Nanobody substitutions against 2-hydroxychromene-2-carboxylate isomerase

The target is bacterial 2-hydroxychromene-2-carboxylate isomerase.

Target sequence: MPKLTFWYELASTYSYLSAMRIDKLADEFDVTVTWRPFLLGPIFGAQGWTTSPFNLFPAKGENMWRDMERQAIKYGLPDIKHPDPFPQNTMLAARLATLGATEPWGPAFTKAMYSRQFAQGFSIATSEDVASVLQTLNLDGEALITQAQTDQTVKDTLRATTHSAQELGLYGSPSFTTEDGELFWGNDRLEDALAWAKAL

Starting nanobody binder, numbered sequentially rather than by an antibody scheme: EVQLVESGGGLVQPGGSLTLSCAASGSDFDTYDMAWYRQAPGKKRELVAGIDILDTTKYMDSVKGRFTISRDNAKNSVYLQMNSLRAEDTAVYYCAAKESYYSPEVYWGQGTLVTVSS

In silico complex, binder last:
Amino acid sequence: MPKLTFWYELASTYSYLSAMRIDKLADEFDVTVTWRPFLLGPIFGAQGWTTSPFNLFPAKGENMWRDMERQAIKYGLPDIKHPDPFPQNTMLAARLATLGATEPWGPAFTKAMYSRQFAQGFSIATSEDVASVLQTLNLDGEALITQAQTDQTVKDTLRATTHSAQELGLYGSPSFTTEDGELFWGNDRLEDALAWAKAL
Amino acid sequence: EVQLVESGGGLVQPGGSLTLSCAASGSDFDTYDMAWYRQAPGKKRELVAGIDILDTTKYMDSVKGRFTISRDNAKNSVYLQMNSLRAEDTAVYYCAAKESYYSPEVYWGQGTLVTVSS
Repeated sequence: MPKLTFWYELASTYSYLSAMRIDKLADEFDVTVTWRPFLLGPIFGAQGWTTSPFNLFPAKGENMWRDMERQAIKYGLPDIKHPDPFPQNTMLAARLATLGATEPWGPAFTKAMYSRQFAQGFSIATSEDVASVLQTLNLDGEALITQAQTDQTVKDTLRATTHSAQELGLYGSPSFTTEDGELFWGNDRLEDALAWAKAL
Repeated sequence: EVQLVESGGGLVQPGGSLTLSCAASGSDFDTYDMAWYRQAPGKKRELVAGIDILDTTKYMDSVKGRFTISRDNAKNSVYLQMNSLRAEDTAVYYCAAKESYYSPEVYWGQGTLVTVSS
């Protein structure tokens, strides 16, 4: 079965759209998806960017929020809420997503974190925020959060995954890579990426 | 919320070497991009060297090949090895920490004075 890697960063707006669409689309294309969390901070920092490009370029940021609202309607998703601050600090959440990357609960956790942020407008930055999401999934939030905060293997894995994203040439989120090494960037390329993967 | 304490500054002769250290406390150190800045009297503070959470380094042109930034996450420390020191390197050196693009907050140490003089 063809494979597609979905690279996502939990602070990313357009990655929410892809996360909420990808399971149904992958089933339709008969493609297996690997969910891969990474951090955009080091990638943007290497380009000299000190914050999200949507904050650096206000007109682009304003239109991005309007576009998110249009796309939510198109995809039948709840109205878009704006988390405050934007972007959210996602370090703890990304470590949890790293723990979940090899577990059945990983994609559900990622989708719940995106929904908390962009469908409900709530923070995802604190232990309490992450715990509330883990509780909705019937997971041991205290144990998982403690592991994410203290286990050096989890921290090293997220760093290694982020380094791999940089080496592969990722410059944004969402990104999709196929088995032959093609890179697709953006929610509006998800169907293209799936079609490409299927055709291999 | 990280607190930074620099050490290792002092008086050194031209051509000499010095190692600056910055100890961090209060937060998870390996989530911070770290940097050394310097400020000479009457001049603007300038970036000397940086090291991100992936250990990628950058240097101002005038120190490339002479200065080396490194970090030790186990010791919550960042270092600046300064070799082939010149009079123009005389400045107060500041350690800085920034938690990626997710937060605009930059944390600063109190600075350590480096004087390069005969």

All structures and binding outcomes here are computed, not measured.

1. Q: Does binding survive D30S, in the binder's CDR1 loop, intact? A: No, it is predicted to weaken greatly. Binder D30 forms a salt bridge with R95 on a target helix, and with serine the binder cannot be placed reliably. Losing that charge pair may be costly in the starting interface. The starting design remains the best design so far.

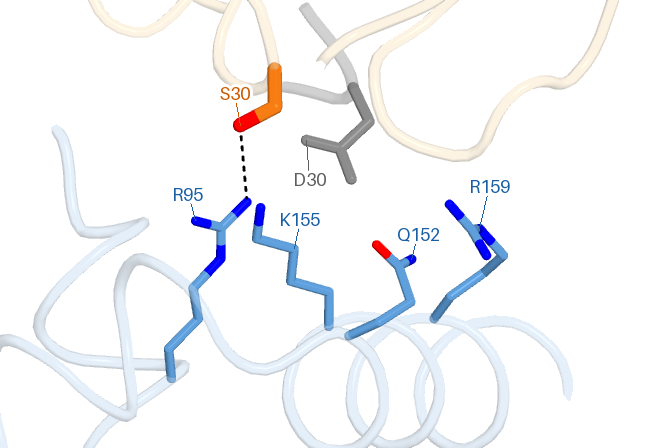
D30S beside target R95, Q152, K155 and R159, with the old side chain gray, the new one orange and target residues blue. Each close-up shows one of several predicted models, with close polar atoms joined by dashes; the text goes by what most predictions agree on, which may be fewer bonds.

2. Q: Is the binder improved by Y102K in CDR3? A: It appears not; predicted binding is far worse. Binder Y102 rests against target loop residues P87, Q88 and N89 and hydrogen-bonds to T90. The lysine design has no dependable bound structure and is discarded. A flexible, charged chain may be a poor replacement for a ring here.

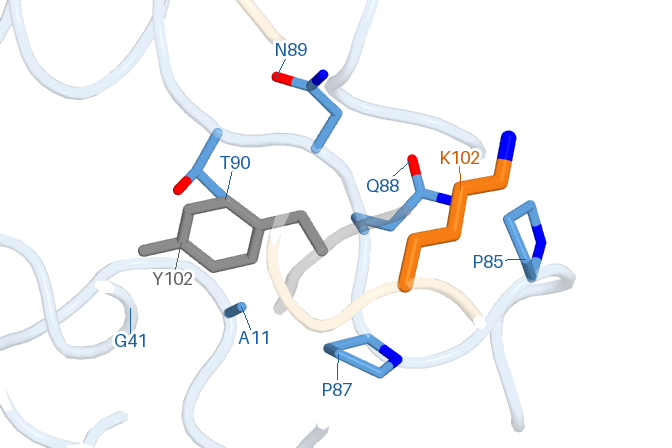
Y102K with target residues including P87, Q88, N89 and T90.

3. Q: Give a verdict on D30G in CDR1: tighter, looser, or the same binding? A: Much looser, by prediction. Glycine has no side chain to pair with target R95, and the binder's placement becomes uncertain. Added loop flexibility may compound the loss of the salt bridge. The starting design stays.

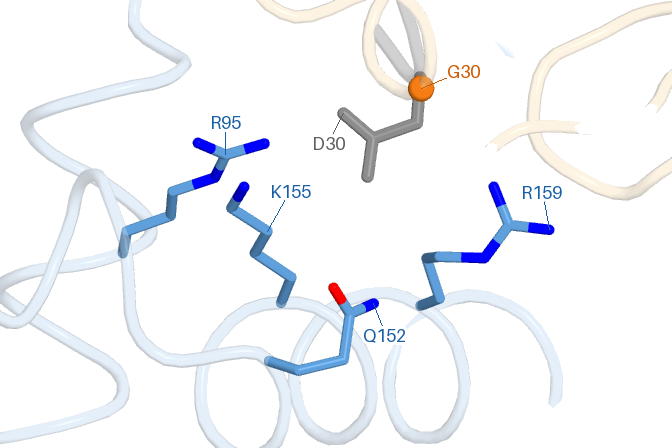
D30G with target R95, Q152, K155 and R159.

4. Q: If I53V in CDR2 were the only difference from the best design so far, would binding remain the same? A: No, it is expected to decrease. Binder I53 lies against target P42, and its backbone hydrogen-bonds to target R159. Valine keeps the proline contact but loses the bond, perhaps because the shorter side chain lets the backbone settle differently. Isoleucine is kept.

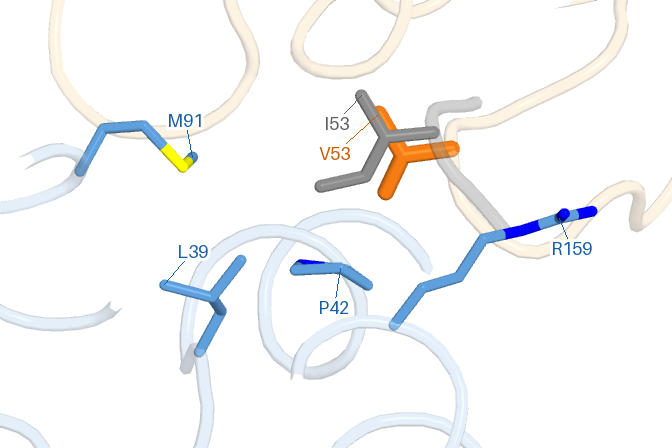
I53V with target L39, P42, M91 and R159.

5. Q: Does binding come through D30Q in CDR1 intact? A: No, modelled binding weakens, though less severely than with serine or glycine. Glutamine is polar but neutral, so it cannot reproduce the salt bridge to target R95. No trustworthy bound arrangement emerges to show what it does instead, and the substitution is dropped.

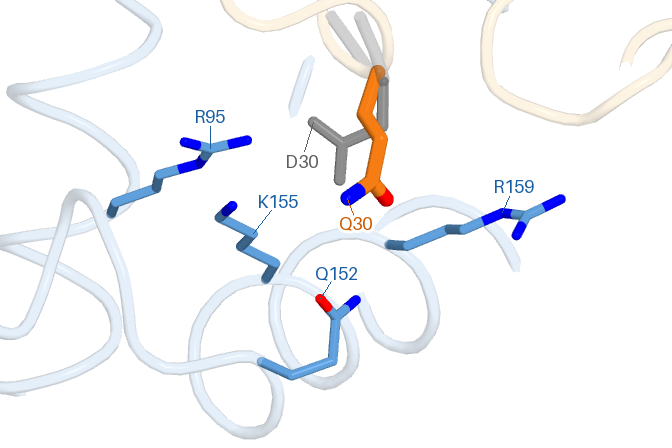
D30Q with target R95, Q152, K155 and R159.

6. Q: Is the binder improved by L54T in CDR2 together with E99N in CDR3? A: It appears not; computed binding worsens sharply. Binder L54 touches target P42, R159 and T162, while binder E99 hydrogen-bonds to target N89. Both replacements are shorter and may fail to reach these partners, but the complex is too uncertain to tell. Neither can be blamed alone, and neither is kept.

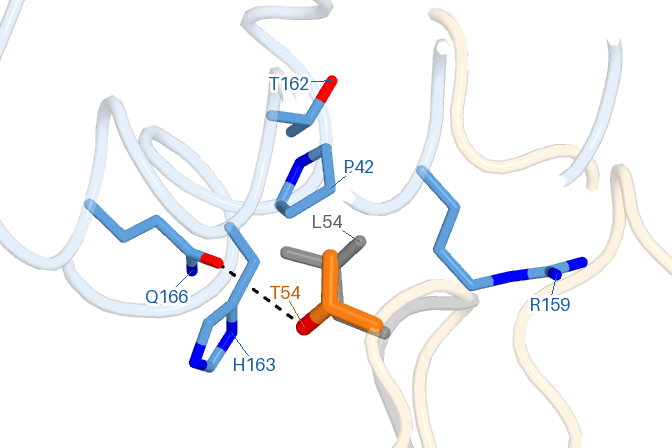
L54T with target P42, R159, T162, H163 and Q166.

7. Q: What is the verdict on S100K with Y101D, both in CDR3: tighter, looser, or the same? A: Far looser in the prediction. Binder S100 only grazes target G41 and T50, but binder Y101 nestles among target L40, G41, F44, T51, S52 and P87. The new design finds no convincing fit and is set aside. A charged aspartate may suit that partly nonpolar pocket poorly, though the lysine could also contribute.

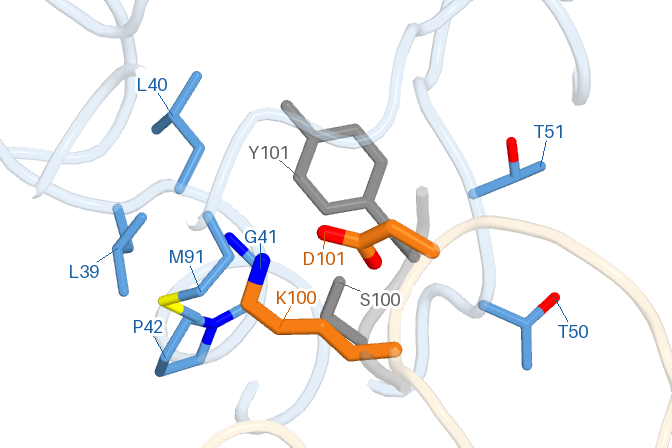
S100K and Y101D with target residues including L40, G41, T50 and T51.

8. Q: With K98H in CDR3 as the only change, would binding remain the same? A: No, it is predicted to fall steeply. Binder K98 donates a hydrogen bond to the backbone of target loop residue T50. Histidine is shorter and mostly uncharged, so it may not make that link, although the binder's position is now unresolved. Lysine stays.

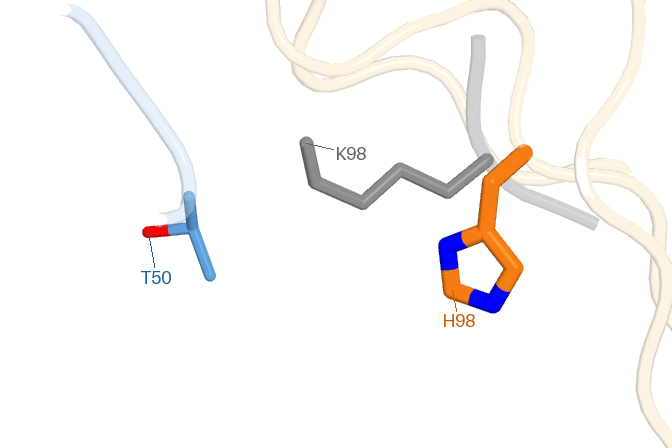
K98H with target T50.

9. Q: Does binding survive D52L in CDR2 intact? A: No, it weakens in the model. Binder D52 merely brushes target P42, and leucine makes equally faint contact with target G45 and A46. Elsewhere, binder L54 loses touch with target R159, and binder Y101 with target L40 and S52. The cost therefore seems indirect, arising from a shifted fit. Aspartate is retained.

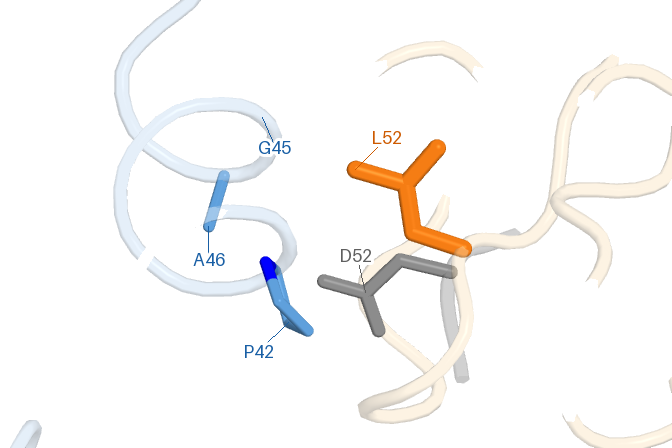
D52L with target P42, G45 and A46.

10. Q: Is the binder improved by Y102F in CDR3? A: It appears not; predicted binding hardly changes. Phenylalanine lacks tyrosine's hydroxyl, and both the hydrogen bond to target T90 and steady contact with target P87, Q88 and N89 disappear. The contacts do not explain why this costs so little. The starting design is still the best design so far.

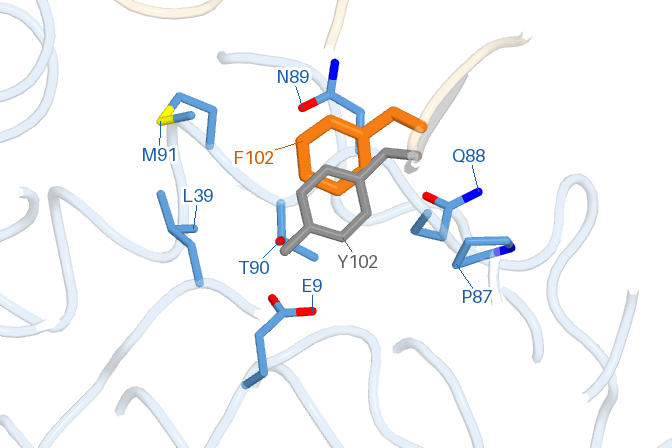
Y102F with target residues including P87, Q88, N89 and T90.

11. Q: Give a verdict on Y101N with Y102W in CDR3: tighter, looser, or the same? A: Tighter, by prediction. Binder W102 takes over much of the pocket that Y101 held, touching target L40, G41, F44, T51 and P87, as well as E9 and A11. Binder N101 lies against target L39 and hydrogen-bonds to target E9, T90 and the G41 backbone, while its own backbone bonds to target N89. Binder E99 trades its bond to N89 for contact with target M91. A large ring and a small polar neighbor seem to complement each other, but neither is tested alone. Both substitutions are carried forward in the best design so far.

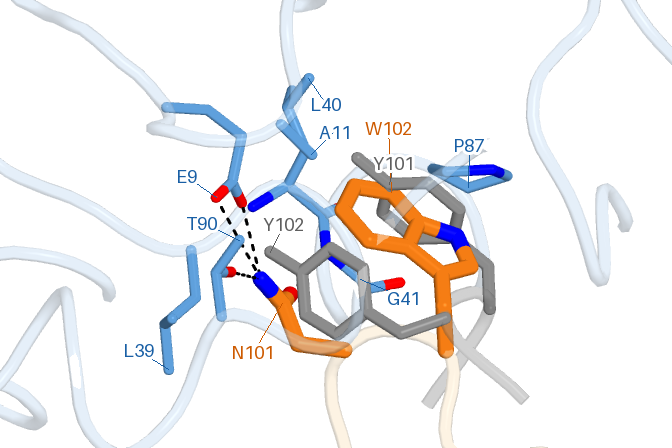
Y101N and Y102W with target E9, A11, L39, L40, G41, P87 and T90.

12. Q: If T31L in CDR1 were the only difference from the best design so far, would binding remain the same? A: No, it is expected to increase. Binder T31 touches target M91, whereas leucine also reaches target R95, K155 and R159. Their long side chains have hydrocarbon stems that probably suit a larger nonpolar partner. Binder I53 now leans on target R159 instead of hydrogen-bonding to it, and binder N101 loses its backbone bond to target N89. L31 is carried forward.

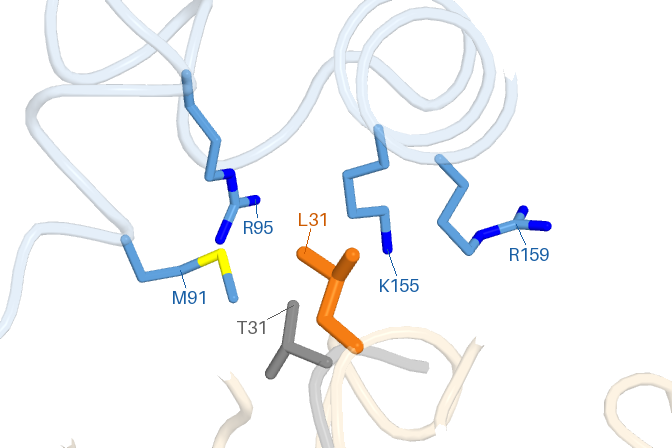
T31L with target M91, R95, K155 and R159.

13. Q: Does binding survive L54N in CDR2 plus W102H in CDR3 intact? A: No, computed binding weakens greatly. Binder L54 now lies against target P42, T162, H163 and Q166; asparagine loses T162 but hydrogen-bonds to Q166. Binder H102 stays in the pocket by target L40, F44 and P87 and bonds to target E9, as tryptophan can. Despite some gains elsewhere, binder N101 loses target E9 and L39, and binder D28 loses a salt bridge to target K155. Reduced nonpolar surface at either position could be responsible, and both substitutions are dropped.

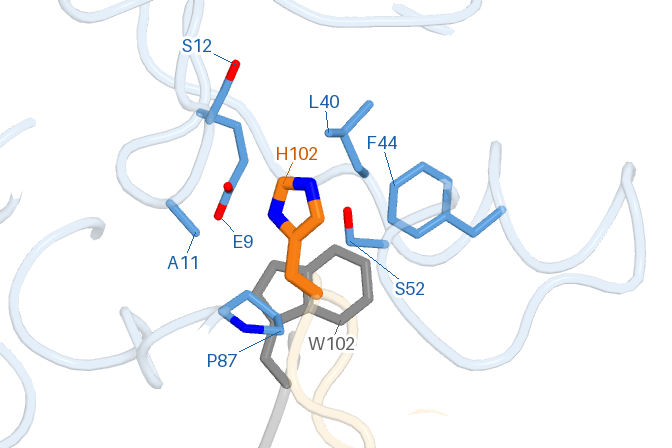
W102H with target E9, A11, S12, L40, F44, S52 and P87.

14. Q: Is the binder improved by D30P in CDR1? A: It appears not; modelled binding worsens. In the best design so far, binder D30 has new target partners: it hydrogen-bonds to Q152 and forms salt bridges with K155 and R159, close to the like-charged D156. Proline only skims this helix. New links, including binder S27 to target K155 and binder D55 to target R159, apparently fail to compensate, and proline may also constrain the loop. It is not kept.

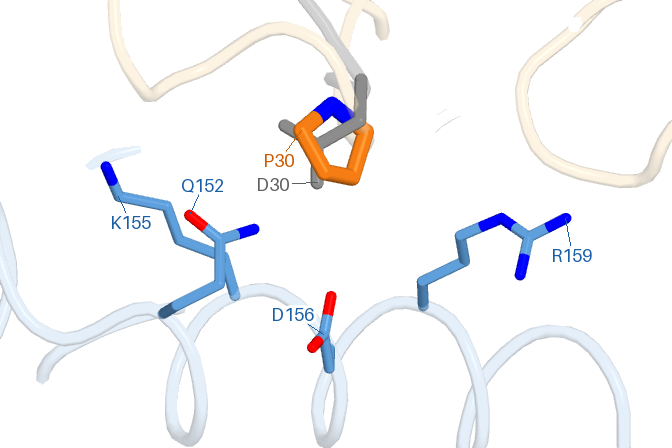
D30P with target Q152, K155, D156 and R159.

15. Q: What is the verdict on W102F in CDR3: tighter, looser, or the same? A: About the same, as predicted binding goes. Phenylalanine gives up the hydrogen bond to target E9 and contact with Q88, but still meets target L40, G41, F44, T51 and P87, along with A11. This suggests that filling the pocket with a ring matters more than that bond. The best design so far keeps W102.

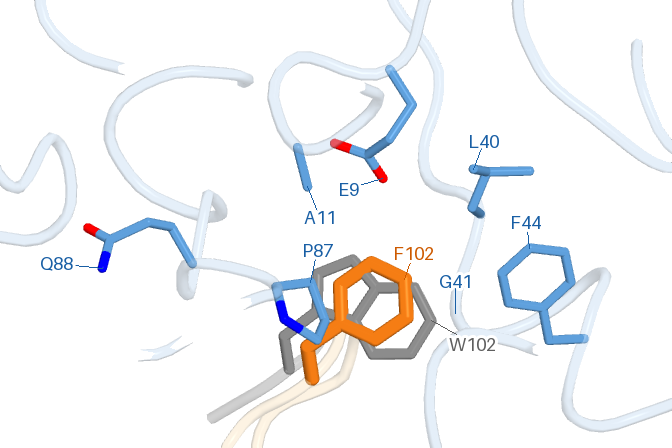
W102F with target E9, A11, L40, G41, F44, P87 and Q88.

16. Q: If D30T in CDR1 were the only change, would binding remain the same? A: No, it is predicted to increase. Threonine gives up the salt bridges but keeps the hydrogen bond to target Q152, rests against target R159 and puts no negative charge beside target D156. Binder D55 and the I53 backbone both engage R159, while binder D28 exchanges salt bridges with target R95 and K155 for a bond to Q152. Relieving repulsion while keeping a hydrogen bond, which proline's side chain cannot make, may explain the gain. The other neutral replacements belong to the starting interface, where D30 pairs with target R95, so they are not directly comparable. T30 is carried forward.

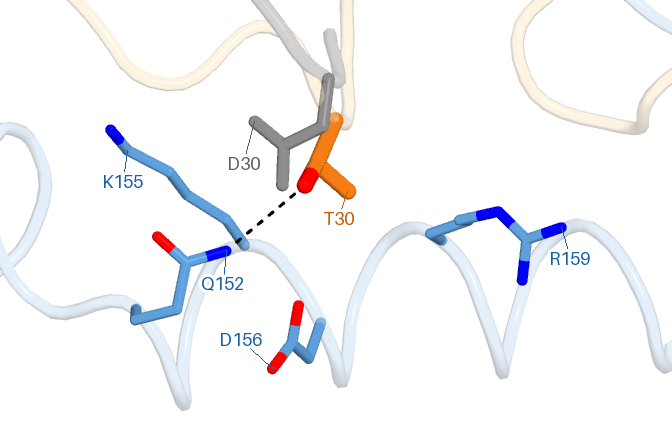
D30T with target Q152, K155, D156 and R159.

17. Q: Does binding survive D55Y in CDR2 with S103W in CDR3 intact? A: No, it is expected to weaken severely. Binder D55 forms a salt bridge with target R159, while binder S103 scarcely reaches target N89. With both bulky rings present, no reliable complex emerges. Lost charge pairing, crowding or both could be the cause, and neither substitution is kept.

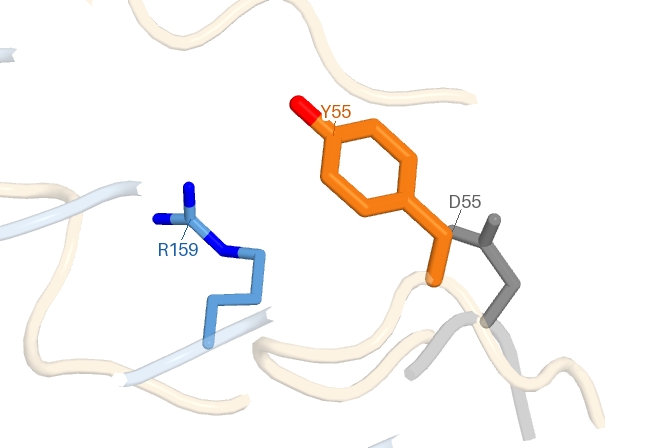
D55Y with target R159.

18. Q: Is the binder improved by L54N alone in CDR2? A: It appears not; predicted binding is far worse. Asparagine still touches target T162, H163 and Q166 and adds hydrogen bonds to Q166 and the H163 backbone, but it loses target P42. Among other shifts, binder D28 loses its bond to target Q152. The new polar bonds apparently cannot replace leucine's nonpolar contact, so L54 stays. This substitution could also account for design 13, leaving the effect of W102H unknown.

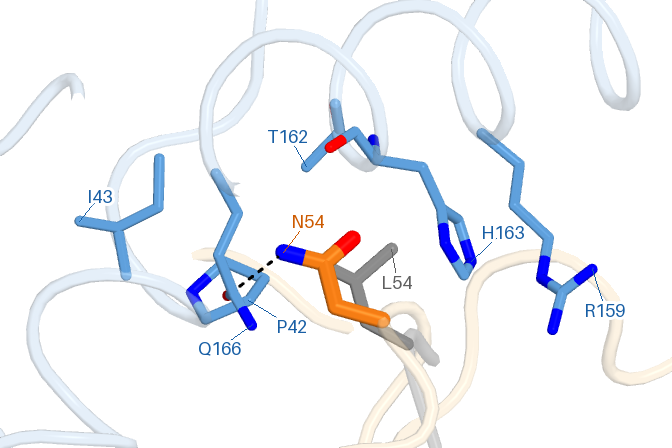
L54N with target P42, I43, R159, T162, H163 and Q166.

The best design overall is design 16, which carries D30T, T31L, Y101N and Y102W. It is predicted to bind far better than the starting design, and its interface is modelled with confidence.

Final sequence: EVQLVESGGGLVQPGGSLTLSCAASGSDFTLYDMAWYRQAPGKKRELVAGIDILDTTKYMDSVKGRFTISRDNAKNSVYLQMNSLRAEDTAVYYCAAKESNWSPEVYWGQGTLVTVSS

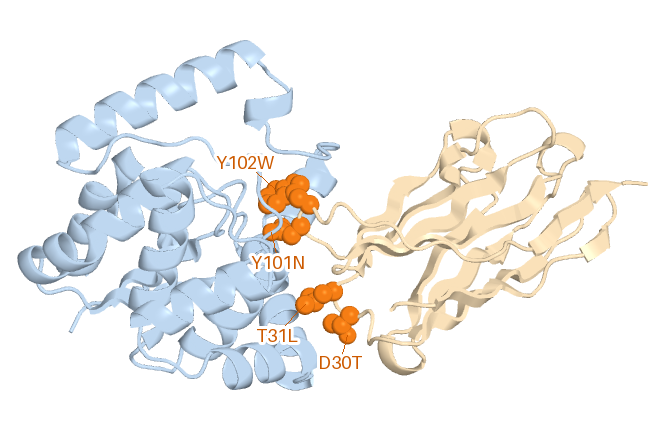
The whole final complex, with the target pale blue, the binder pale orange and the side chains from D30T, T31L, Y101N and Y102W as orange spheres.

In CDR3, the predictions favor an aromatic side chain at binder position 102, either tryptophan or phenylalanine, in the pocket lined by target L40, F44 and P87. It works alongside the small, polar binder N101, which hydrogen-bonds to target E9, T90 and nearby backbone.

Against the target's helices, the predictions favor nonpolar side chains: binder L31 by target M91 and its basic neighbors, binder I53 on target P42, and binder L54 spanning target P42 and the helix bearing T162. Polar contacts complete the site, with binder D28 and T30 bonding to target Q152, and the acidic binder D55 and E99 pairing with target R159 and R95, respectively. Binder position 30 seems to depend on its surroundings, since aspartate beats every replacement tried in the starting interface but yields to threonine once it sits beside target D156.

The predictions disfavor binder asparagine at 54, valine at 53, leucine at 52, proline at 30, histidine at 98 and lysine at 102. They also disfavor, as tested in pairs, charges at 100 and 101 and bulky rings at 55 and 103. Extra hydrogen bonds do not ensure better predicted binding when they come at the expense of a well-placed nonpolar contact.